The target is an acyl carrier protein from Actinomycetes.

Target sequence: MSDTAIDTSAEAIADWLTGRVAYYLDRPADELRPDVKLVEYGLDSVYGMSIITEIEDRYDLELESTLAWDHPTIGAITAYLHGLVGQR

Starting nanobody, numbered sequentially along the chain: QVQLVESGGGLVQPGGSLRLSCVASGFTISDSIMNWFRQAPGKEREFVAGVIVALNYTYYADSVKGRFTVSRDDAKNTVYLQMNSLKPEDTGVYYCKRDYLRDGPDLWGQGTQVTVSS

Folding the sequences together gives this model.
């Protein structure tokens, strides 16, 4: 029997990521939409790097520092991560 | 050549239902975030509902949650908005919008009028 793993479904990734973004923005998570660019919420590059580090630790991934530039929304990051974890 | 065309709007009494369609041409919706917005006269365009198509992950504005449902038919390259329990406050022009999963230009449809009135 395998170890219990982190849920890697699209819904689980989206929900987790939304919560982390909300934490760094000091906003309620239910105010965030997956289609809005993170810079429009005021997320700065320092917190963007912190989020990248958290993603790497949680999903055991190696990510480029340009993640938020290439995937500027929660929806885009979720889709990208879901694809990466599915490849493993 | 790329375009979105909305349809299905109309006049309906409070409590009624409508189903809006958004047909995409010139691209496949599977790589997109597809959103519905609406605009009442004299007001700014506001978000209604959306879907990350590749993931079938849907999300809704609080004002429509539980009453509206987004769905899609990939074979017809179409996104739907099922609107139930309509209220006069839902009146407006409803727009379909494409956002890419990666950065790209916005694409809007021309809109379809929904009027909820006695």
């Amino acid at each position: 029997m395998s170890d219990t793993a982190i849920d890697t479904s699209a819904e689980a990734i989206a929900d987790w990521l939304t919560g982390r973004v909300a934490y760094y923005l000091d906003r309620p998570a239910d105010e965030l939409r997956p289609d809005v660019k993170l810079v429009e919420y005021g997320l700065d590059s320092v917190y963007g790097m912190s989020i990248i580090t958290e993603i790497e630790d949680r999903y055991d991934l190696e990510l480029e520092s340009t993640l938020a530039w290439d995937h500027p929304t929660i929806g885009a990051i979720t889709a990208y991560l879901h694809g990466l974890v599915g490849q493993r | 050549q790329v375009q979105l065309v909305e349809s299905g709007g109309g006049l309906v009494q409070p409590g009624g239902s409508l189903r809006l369609s958004c047909v995409a041409s010139g691209f496949t919706i599977s790589d997109s975030i597809m959103n519905w917005f609406r605009q009442a006269p004299g007001k700014e365009r506001e978000f209604v509902a959306g879907v990350i198509v590749a993931l079938n992950y849907t999300y809704y504005a609080d004002s429509v949650k539980g009453r509206f449902t987004v769905s899609r038919d990939d074979a017809k390259n179409t996104v739907y908005l099922q609107m139930n329990s309509l209220k006069p406050e839902d009146t407006g022009v409803y727009y379909c919008k494409r956002d890419y999963l990666r950065d790209g230009p916005d694409l809007w449809g021309q809109g379809t009028q929904v009027t909820v009135s006695s």

Nothing here is measured in a laboratory: structures and outcomes alike are computed.

## Step 1: Asn56Gly and Arg102Phe

Consider Asn56Gly in the binder's CDR2 together with Arg102Phe in CDR3. Relative to the starting design, predicted affinity is lowered. Asn56 has no stable contact with the target, and Arg102 only grazes target Asp70 and His71. The variant cannot be placed with confidence, so either added loop flexibility or the lost positive charge could be responsible. The starting sequence remains the working design.

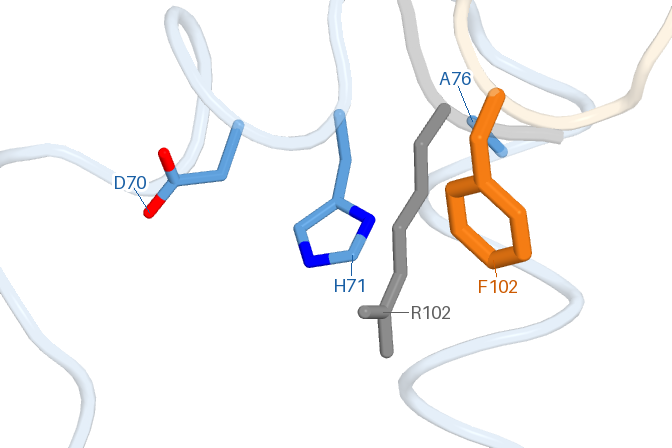
Arg102Phe near target Asp70, His71 and Ala76, with the old side chain in gray, the new one in orange and target residues in blue. Only one of the repeated predictions is pictured each time, with dashes for its possible hydrogen bonds; the discussion ignores those that don't recur across predictions.

## Step 2: Asp99Val and Arg102Lys

Asp99Val and Arg102Lys, both in CDR3, are expected to raise affinity greatly. Binder Asp99 holds a negative charge close to target Asp35, whereas valine packs against that residue. Lys102, like the arginine, just brushes target Asp70 and His71. Relief of charge repulsion is the likeliest explanation, although the replacements are not tested separately. Both enter the working design.

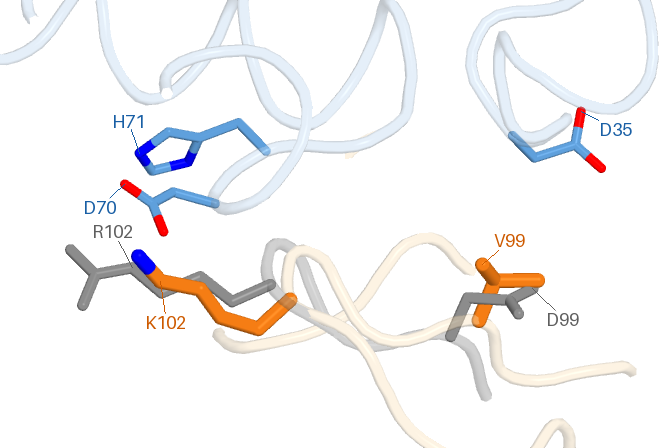
Asp99Val and Arg102Lys with target Asp35, Asp70 and His71.

## Step 3: Ile33Val

The Ile33Val variant, altered in CDR1, looks like a setback for predicted binding. Binder Ile33 rests against target Asp35, which valine, one carbon smaller, scarcely reaches. Binder Ile52 also loses its packing on target Gly75, suggesting that a small gap can unsettle neighboring contacts. Isoleucine stays.

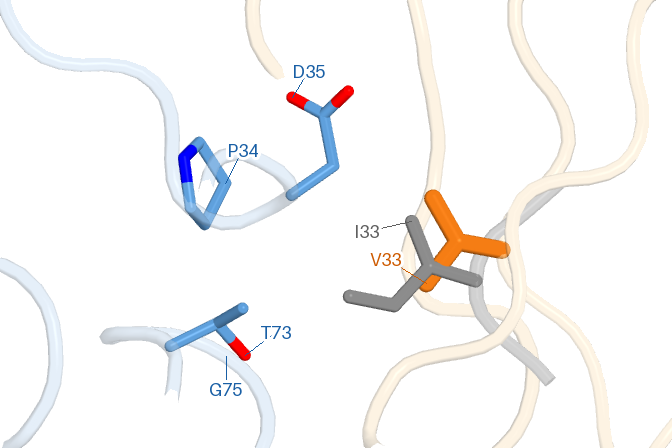
Ile33Val with target Pro34, Asp35, Thr73 and Gly75.

## Step 4: Lys102Tyr

Grafting Lys102Tyr onto the working design leaves its predicted grip about the same. Lysine lightly touches target Asp70 and His71, and tyrosine only His71. Binder Tyr59 gains a hydrogen bond to target Asp35, with no net benefit. Position 102 appears peripheral, needing no positive charge in this background. Lysine is retained.

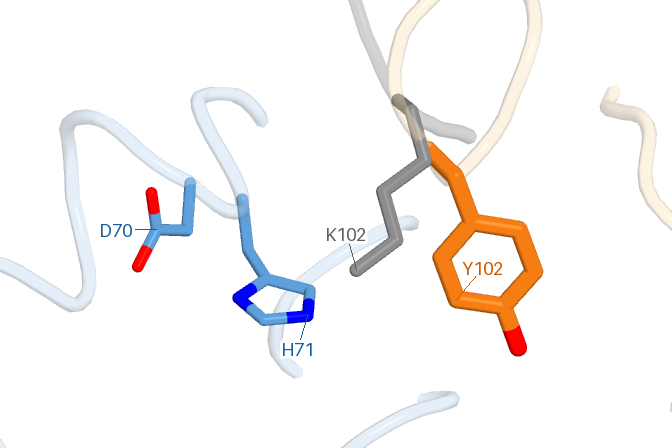
Lys102Tyr beside target Asp70 and His71.

## Step 5: Leu55Phe and Leu101Ile

Consider Leu55Phe in CDR2 with Leu101Ile in CDR3. Computed affinity falls far below that of the working design. Binder Leu55 lies against a helical patch of target Ala10, Thr78, Ala79 and His82, and phenylalanine loses Thr78. Ile101 keeps the leucine's contact with target Ala76 and adds Ala79.

Elsewhere, binder Tyr59 gains packing on target Asp35, but binder Ile52 leaves target Gly75 and the salt bridge from binder Asp103 to target Lys37 breaks. The new shapes may shift the binder's seating, though neither can be blamed alone. Both are discarded.

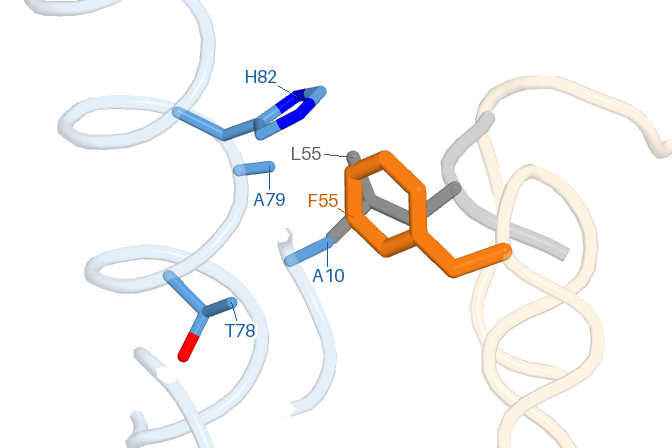
Leu55Phe with target Ala10, Thr78, Ala79 and His82.

## Step 6: Leu101Trp

Leu101Trp in the binder is expected to lower affinity. The large indole ring packs on target Ala79 instead of Ala76. Binder Tyr59 gains contact with target Asp35, and an unfavorable approach of binder Asp62 to target Asp30 disappears, yet these do not compensate. Leucine probably fits this stretch of helix better, and it stays.

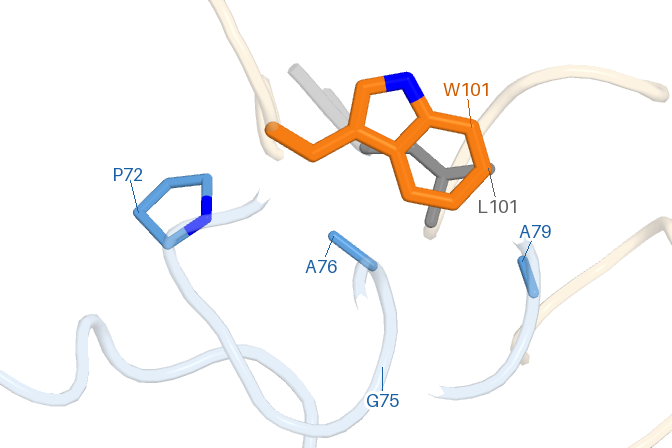
Leu101Trp with target Pro72, Gly75, Ala76 and Ala79.

## Step 7: Leu55Ala

The Leu55Ala variant looks like a weaker binder in the prediction. Where leucine covers target Ala10, Thr78, Ala79 and His82, alanine only skims Ala10. Binder Ile33 picks up packing on target Gly75, but this apparently cannot make up for uncovering the largely nonpolar patch. The replacement is dropped.

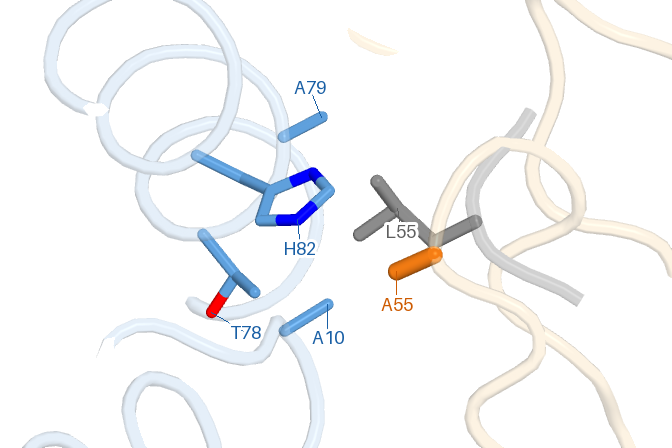
Leu55Ala with target Ala10, Thr78, Ala79 and His82.

## Step 8: Ile52Phe

Introducing Ile52Phe into CDR2 greatly loosens the predicted grip. Binder Ile52 packs against target Pro34 and Gly75, while the variant has no reliable docking position. Glycine lacks a side chain and lets a partner come close to the backbone, so a rigid ring may simply be too large here. Ile52 is kept.

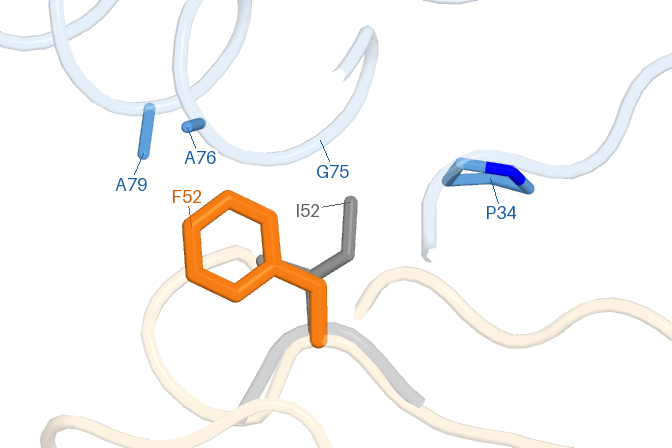
Ile52Phe laid onto the earlier design's pose, with target Pro34, Gly75, Ala76 and Ala79.

## Step 9: Leu55Tyr

Consider Leu55Tyr on its own. Predicted affinity drops sharply relative to the working design. Tyrosine retains the contacts with target Ala79 and His82 but gives up Ala10 and Thr78. Like phenylalanine, it covers less of the patch despite being larger, which suggests that a flat ring fits less well than branched leucine. Leu55 remains.

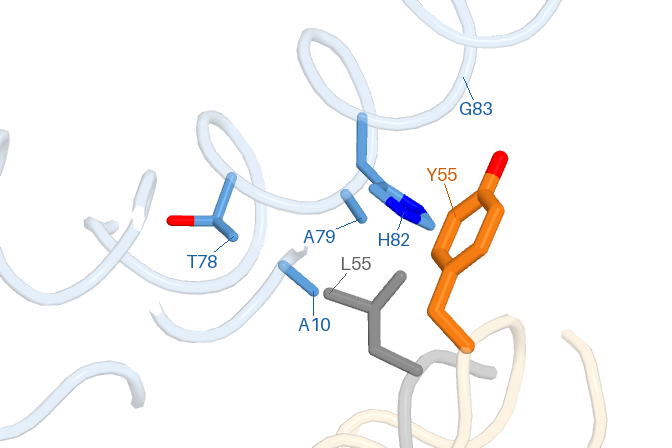
Leu55Tyr with target Ala10, Thr78, Ala79, His82 and Gly83.

## Step 10: Leu101Ser

Leu101Ser is expected to reduce affinity for the target. The short, polar serine loses leucine's packing on target Ala76 and finds no lasting substitute. The interface also rearranges: binder Ile33 moves from target Asp35 to Gly75, binder Ile52 leaves target Pro34, and the Asp103 salt bridge to target Lys37 is lost. Binder Tyr59 and Tyr100 gain contacts with target Asp35 and Lys37, respectively. Leucine may therefore help set the binder's orientation, and it is retained.

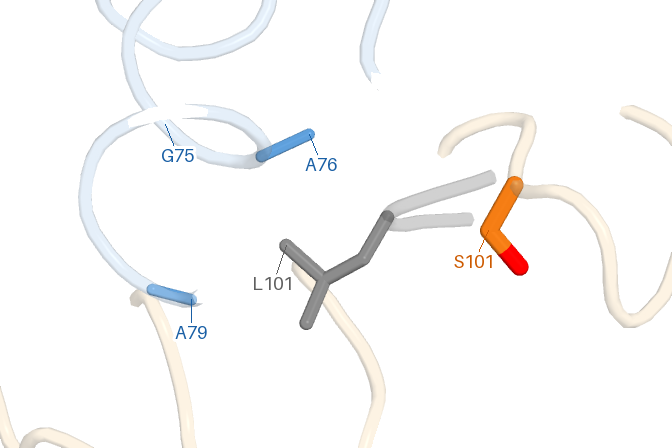
Leu101Ser with target Gly75, Ala76 and Ala79.

## Step 11: Leu55Arg and Leu101Phe

The variant combining Leu55Arg and Leu101Phe looks like a large step backward in computed affinity. The leucines cover the patch around target Ala79 and nearby Ala76, and with both replaced no dependable pose emerges. Arginine brings charge to a mostly nonpolar surface and phenylalanine adds bulk, but their effects cannot be separated. Neither is carried forward.

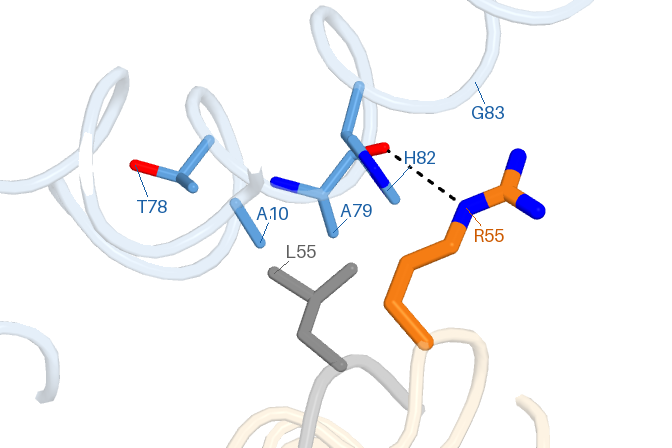
Leu55Arg with target Ala10, Thr78, Ala79, His82 and Gly83.

## Step 12: Tyr59Ile and Leu101Gly

Grafting Tyr59Ile and Leu101Gly onto the working design severely weakens its predicted hold. Binder Tyr59, in CDR2, lies against target loop residues Arg33 and Pro34, while Leu101 meets target Ala76. The variant's placement is uncertain. Losing a ring that suits proline, losing the leucine side chain, or both could account for this. The working design is unchanged.

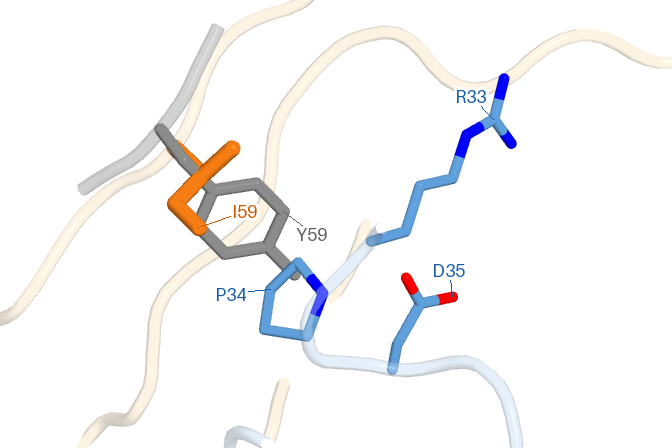
Tyr59Ile with target Arg33, Pro34 and Asp35.

## Step 13: Ile33Lys

Consider Ile33Lys in CDR1. Modelled affinity is greatly lowered, and the complex has no trustworthy pose. Because binder Ile33 packs on target Asp35, lysine might seem a natural salt-bridge partner. Taken with the valine result, however, the outcome suggests that this site needs a snug nonpolar shape, and that partly burying a charge is costly. Ile33 stays.

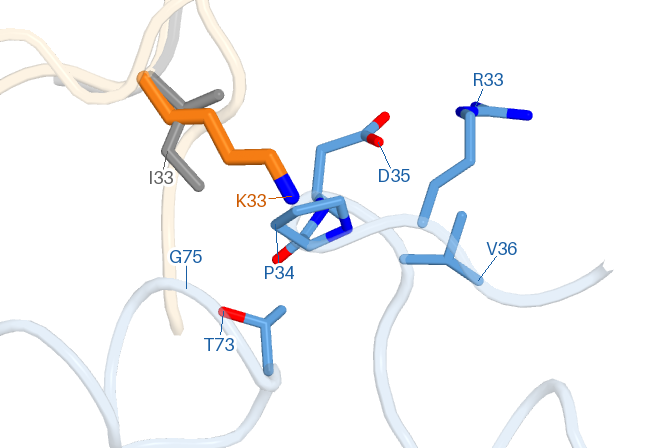
Ile33Lys laid onto the earlier design's pose, with target Arg33, Pro34, Asp35, Val36, Thr73 and Gly75.

## Step 14: Leu55Ser

Leu55Ser is expected to lower affinity substantially. Leucine's contacts with target Ala10, Thr78, Ala79 and His82 give way to a complex that cannot be modelled confidently. Serine fares worse than alanine, plausibly because it is both too short to cover the patch and polar. The replacement is set aside.

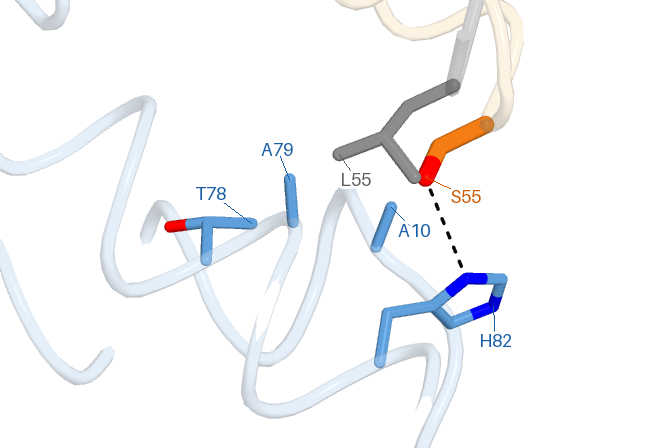
Leu55Ser with target Ala10, Thr78, Ala79 and His82.

## Step 15: Leu101Ala

The Leu101Ala variant looks much weaker in the prediction. Alanine makes no persistent contact, and although binder Tyr100 now packs on target Pro72 and Ala76, and binder Ile33 on target Gly75, the Asp103 salt bridge to target Lys37 disappears. As with serine, a short side chain seems unable to anchor CDR3. The contacts do not explain why alanine costs more. Leu101 is kept.

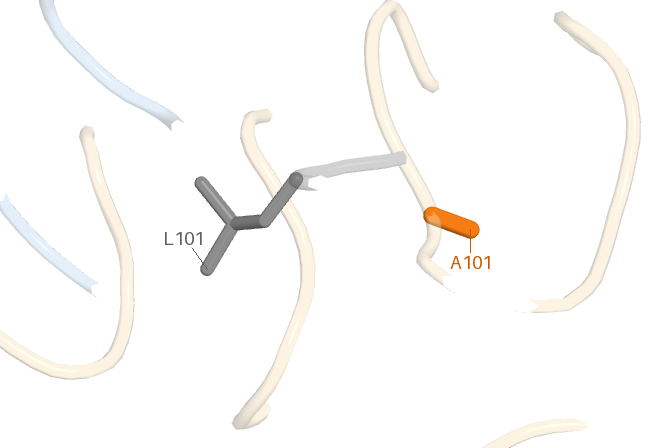
Leu101Ala with the old binder laid onto the new pose and no target residue close enough to draw.

## Step 16: Asn35His and Leu101Asn

Adding Asn35His and Leu101Asn to the working design greatly loosens its computed grip. Binder Asn35, in CDR1, packs against and hydrogen-bonds to target Asp35, and Leu101 rests on target Ala76. The variant yields no credible pose. Histidine may spoil the hydrogen-bond geometry, and asparagine puts a polar amide at a nonpolar contact, but the two costs cannot be told apart. Both are rejected.

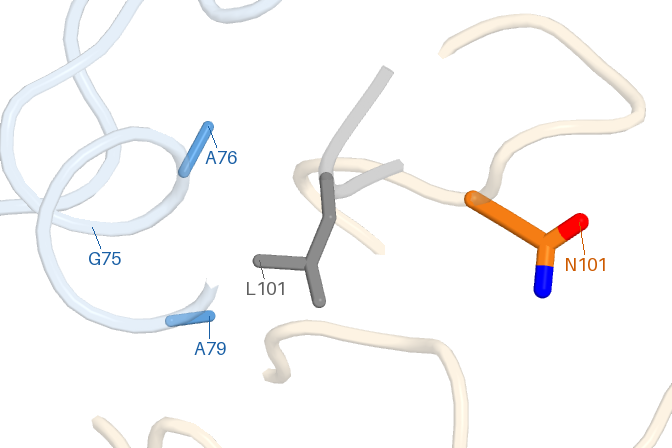
Leu101Asn laid onto the earlier design's pose, with target Gly75, Ala76 and Ala79.

## Step 17: Ala54Leu

Consider Ala54Leu in CDR2. Relative to the working design, predicted affinity is raised. Neither alanine nor leucine makes a sustained contact with the target, so contacts do not explain the gain. One possibility is that the larger side chain steadies the loop carrying binder Ile52 and Leu55. Leu54 joins the working design.

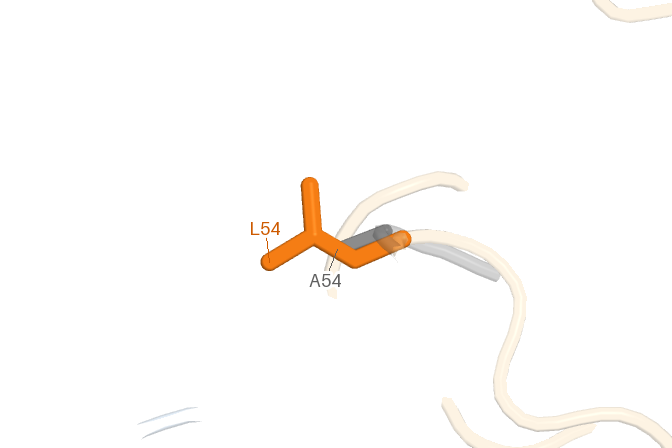
Ala54Leu, with no target residue close enough to draw.

## Step 18: Pro105Ser

Pro105Ser in CDR3 is expected to raise affinity. Proline has no regular target contact, and serine only grazes target Lys37. The other changes look unfavorable: binder Leu101 loses a contact it has by now made with target Ala79, the Asp103 salt bridge to target Lys37 breaks, and binder Lys97 approaches the like-charged target Arg33. The gain may instead come from freeing the backbone of proline's constraint. Ser105 is carried forward.

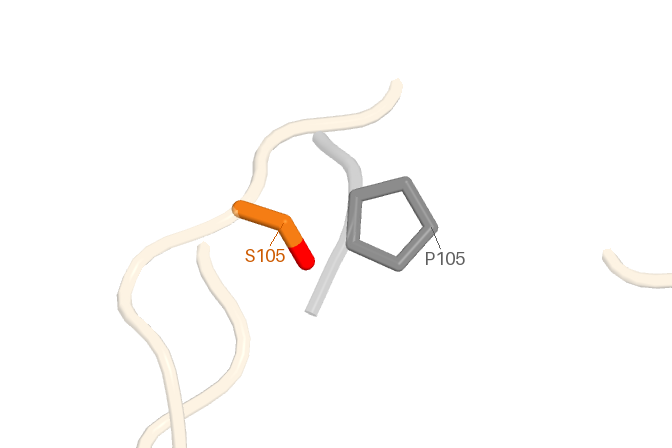
Pro105Ser, with no target residue near enough to be shown.

## Step 19: Asp103Phe

The Asp103Phe variant looks like a major setback for predicted affinity. Binder Asp103 now only brushes target Lys37 and Pro72, and phenylalanine makes just a glancing contact with target Trp69. Binder Leu101 regains target Ala79 and binder Lys97 moves away from target Arg33, so the contacts poorly explain the loss. Aspartate may support the loop's shape or offer a loose attraction to Lys37. It is retained.

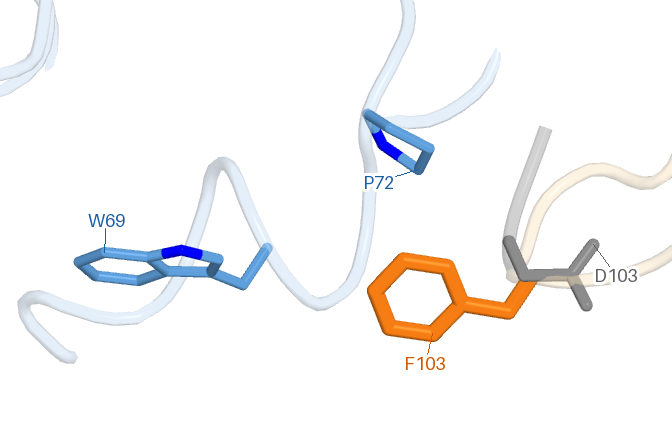
Asp103Phe with target Trp69 and Pro72.

## What the predictions favor

The best design overall carries Ala54Leu, Asp99Val, Arg102Lys and Pro105Ser. It has a confidently modelled interface and is predicted to bind far better than the starting nanobody.

Final sequence: QVQLVESGGGLVQPGGSLRLSCVASGFTISDSIMNWFRQAPGKEREFVAGVIVLLNYTYYADSVKGRFTVSRDDAKNTVYLQMNSLKPEDTGVYYCKRVYLKDGSDLWGQGTQVTVSS

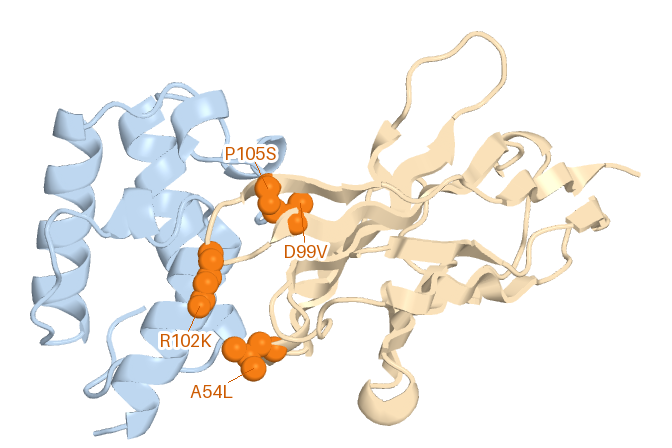
The final complex, with the target in pale blue, the binder in pale orange and side chains that differ from the start as orange spheres.

On the target's helices, the predictions favor medium-sized aliphatic side chains: binder Leu55 over target Ala10, Thr78, Ala79 and His82, Leu101 on target Ala76, and Ile52 between target Gly75 and loop residue Pro34. Binder Tyr57, never varied, adds packing on target Glu11 and Ala14 and a hydrogen bond to Asp15.

At the target's loop, binder Ile33 packs on Asp35 and Gly75, and binder Asn35 hydrogen-bonds to Asp35. The aromatic binder residues Phe47 and Tyr59 cover target Arg33 and Pro34, respectively. Neutral valine appears preferable to aspartate at binder position 99, though that evidence comes from a paired replacement. At the margins, the predictions favor Leu54, Asp103 and Ser105 for reasons the contacts leave open, while position 102 accepts lysine or tyrosine.

They disfavor aromatic bulk at binder positions 52, 55, 101 and 103, shortened side chains at 33, 55 and 101, lysine at 33, and probably a negative charge beside target Asp35.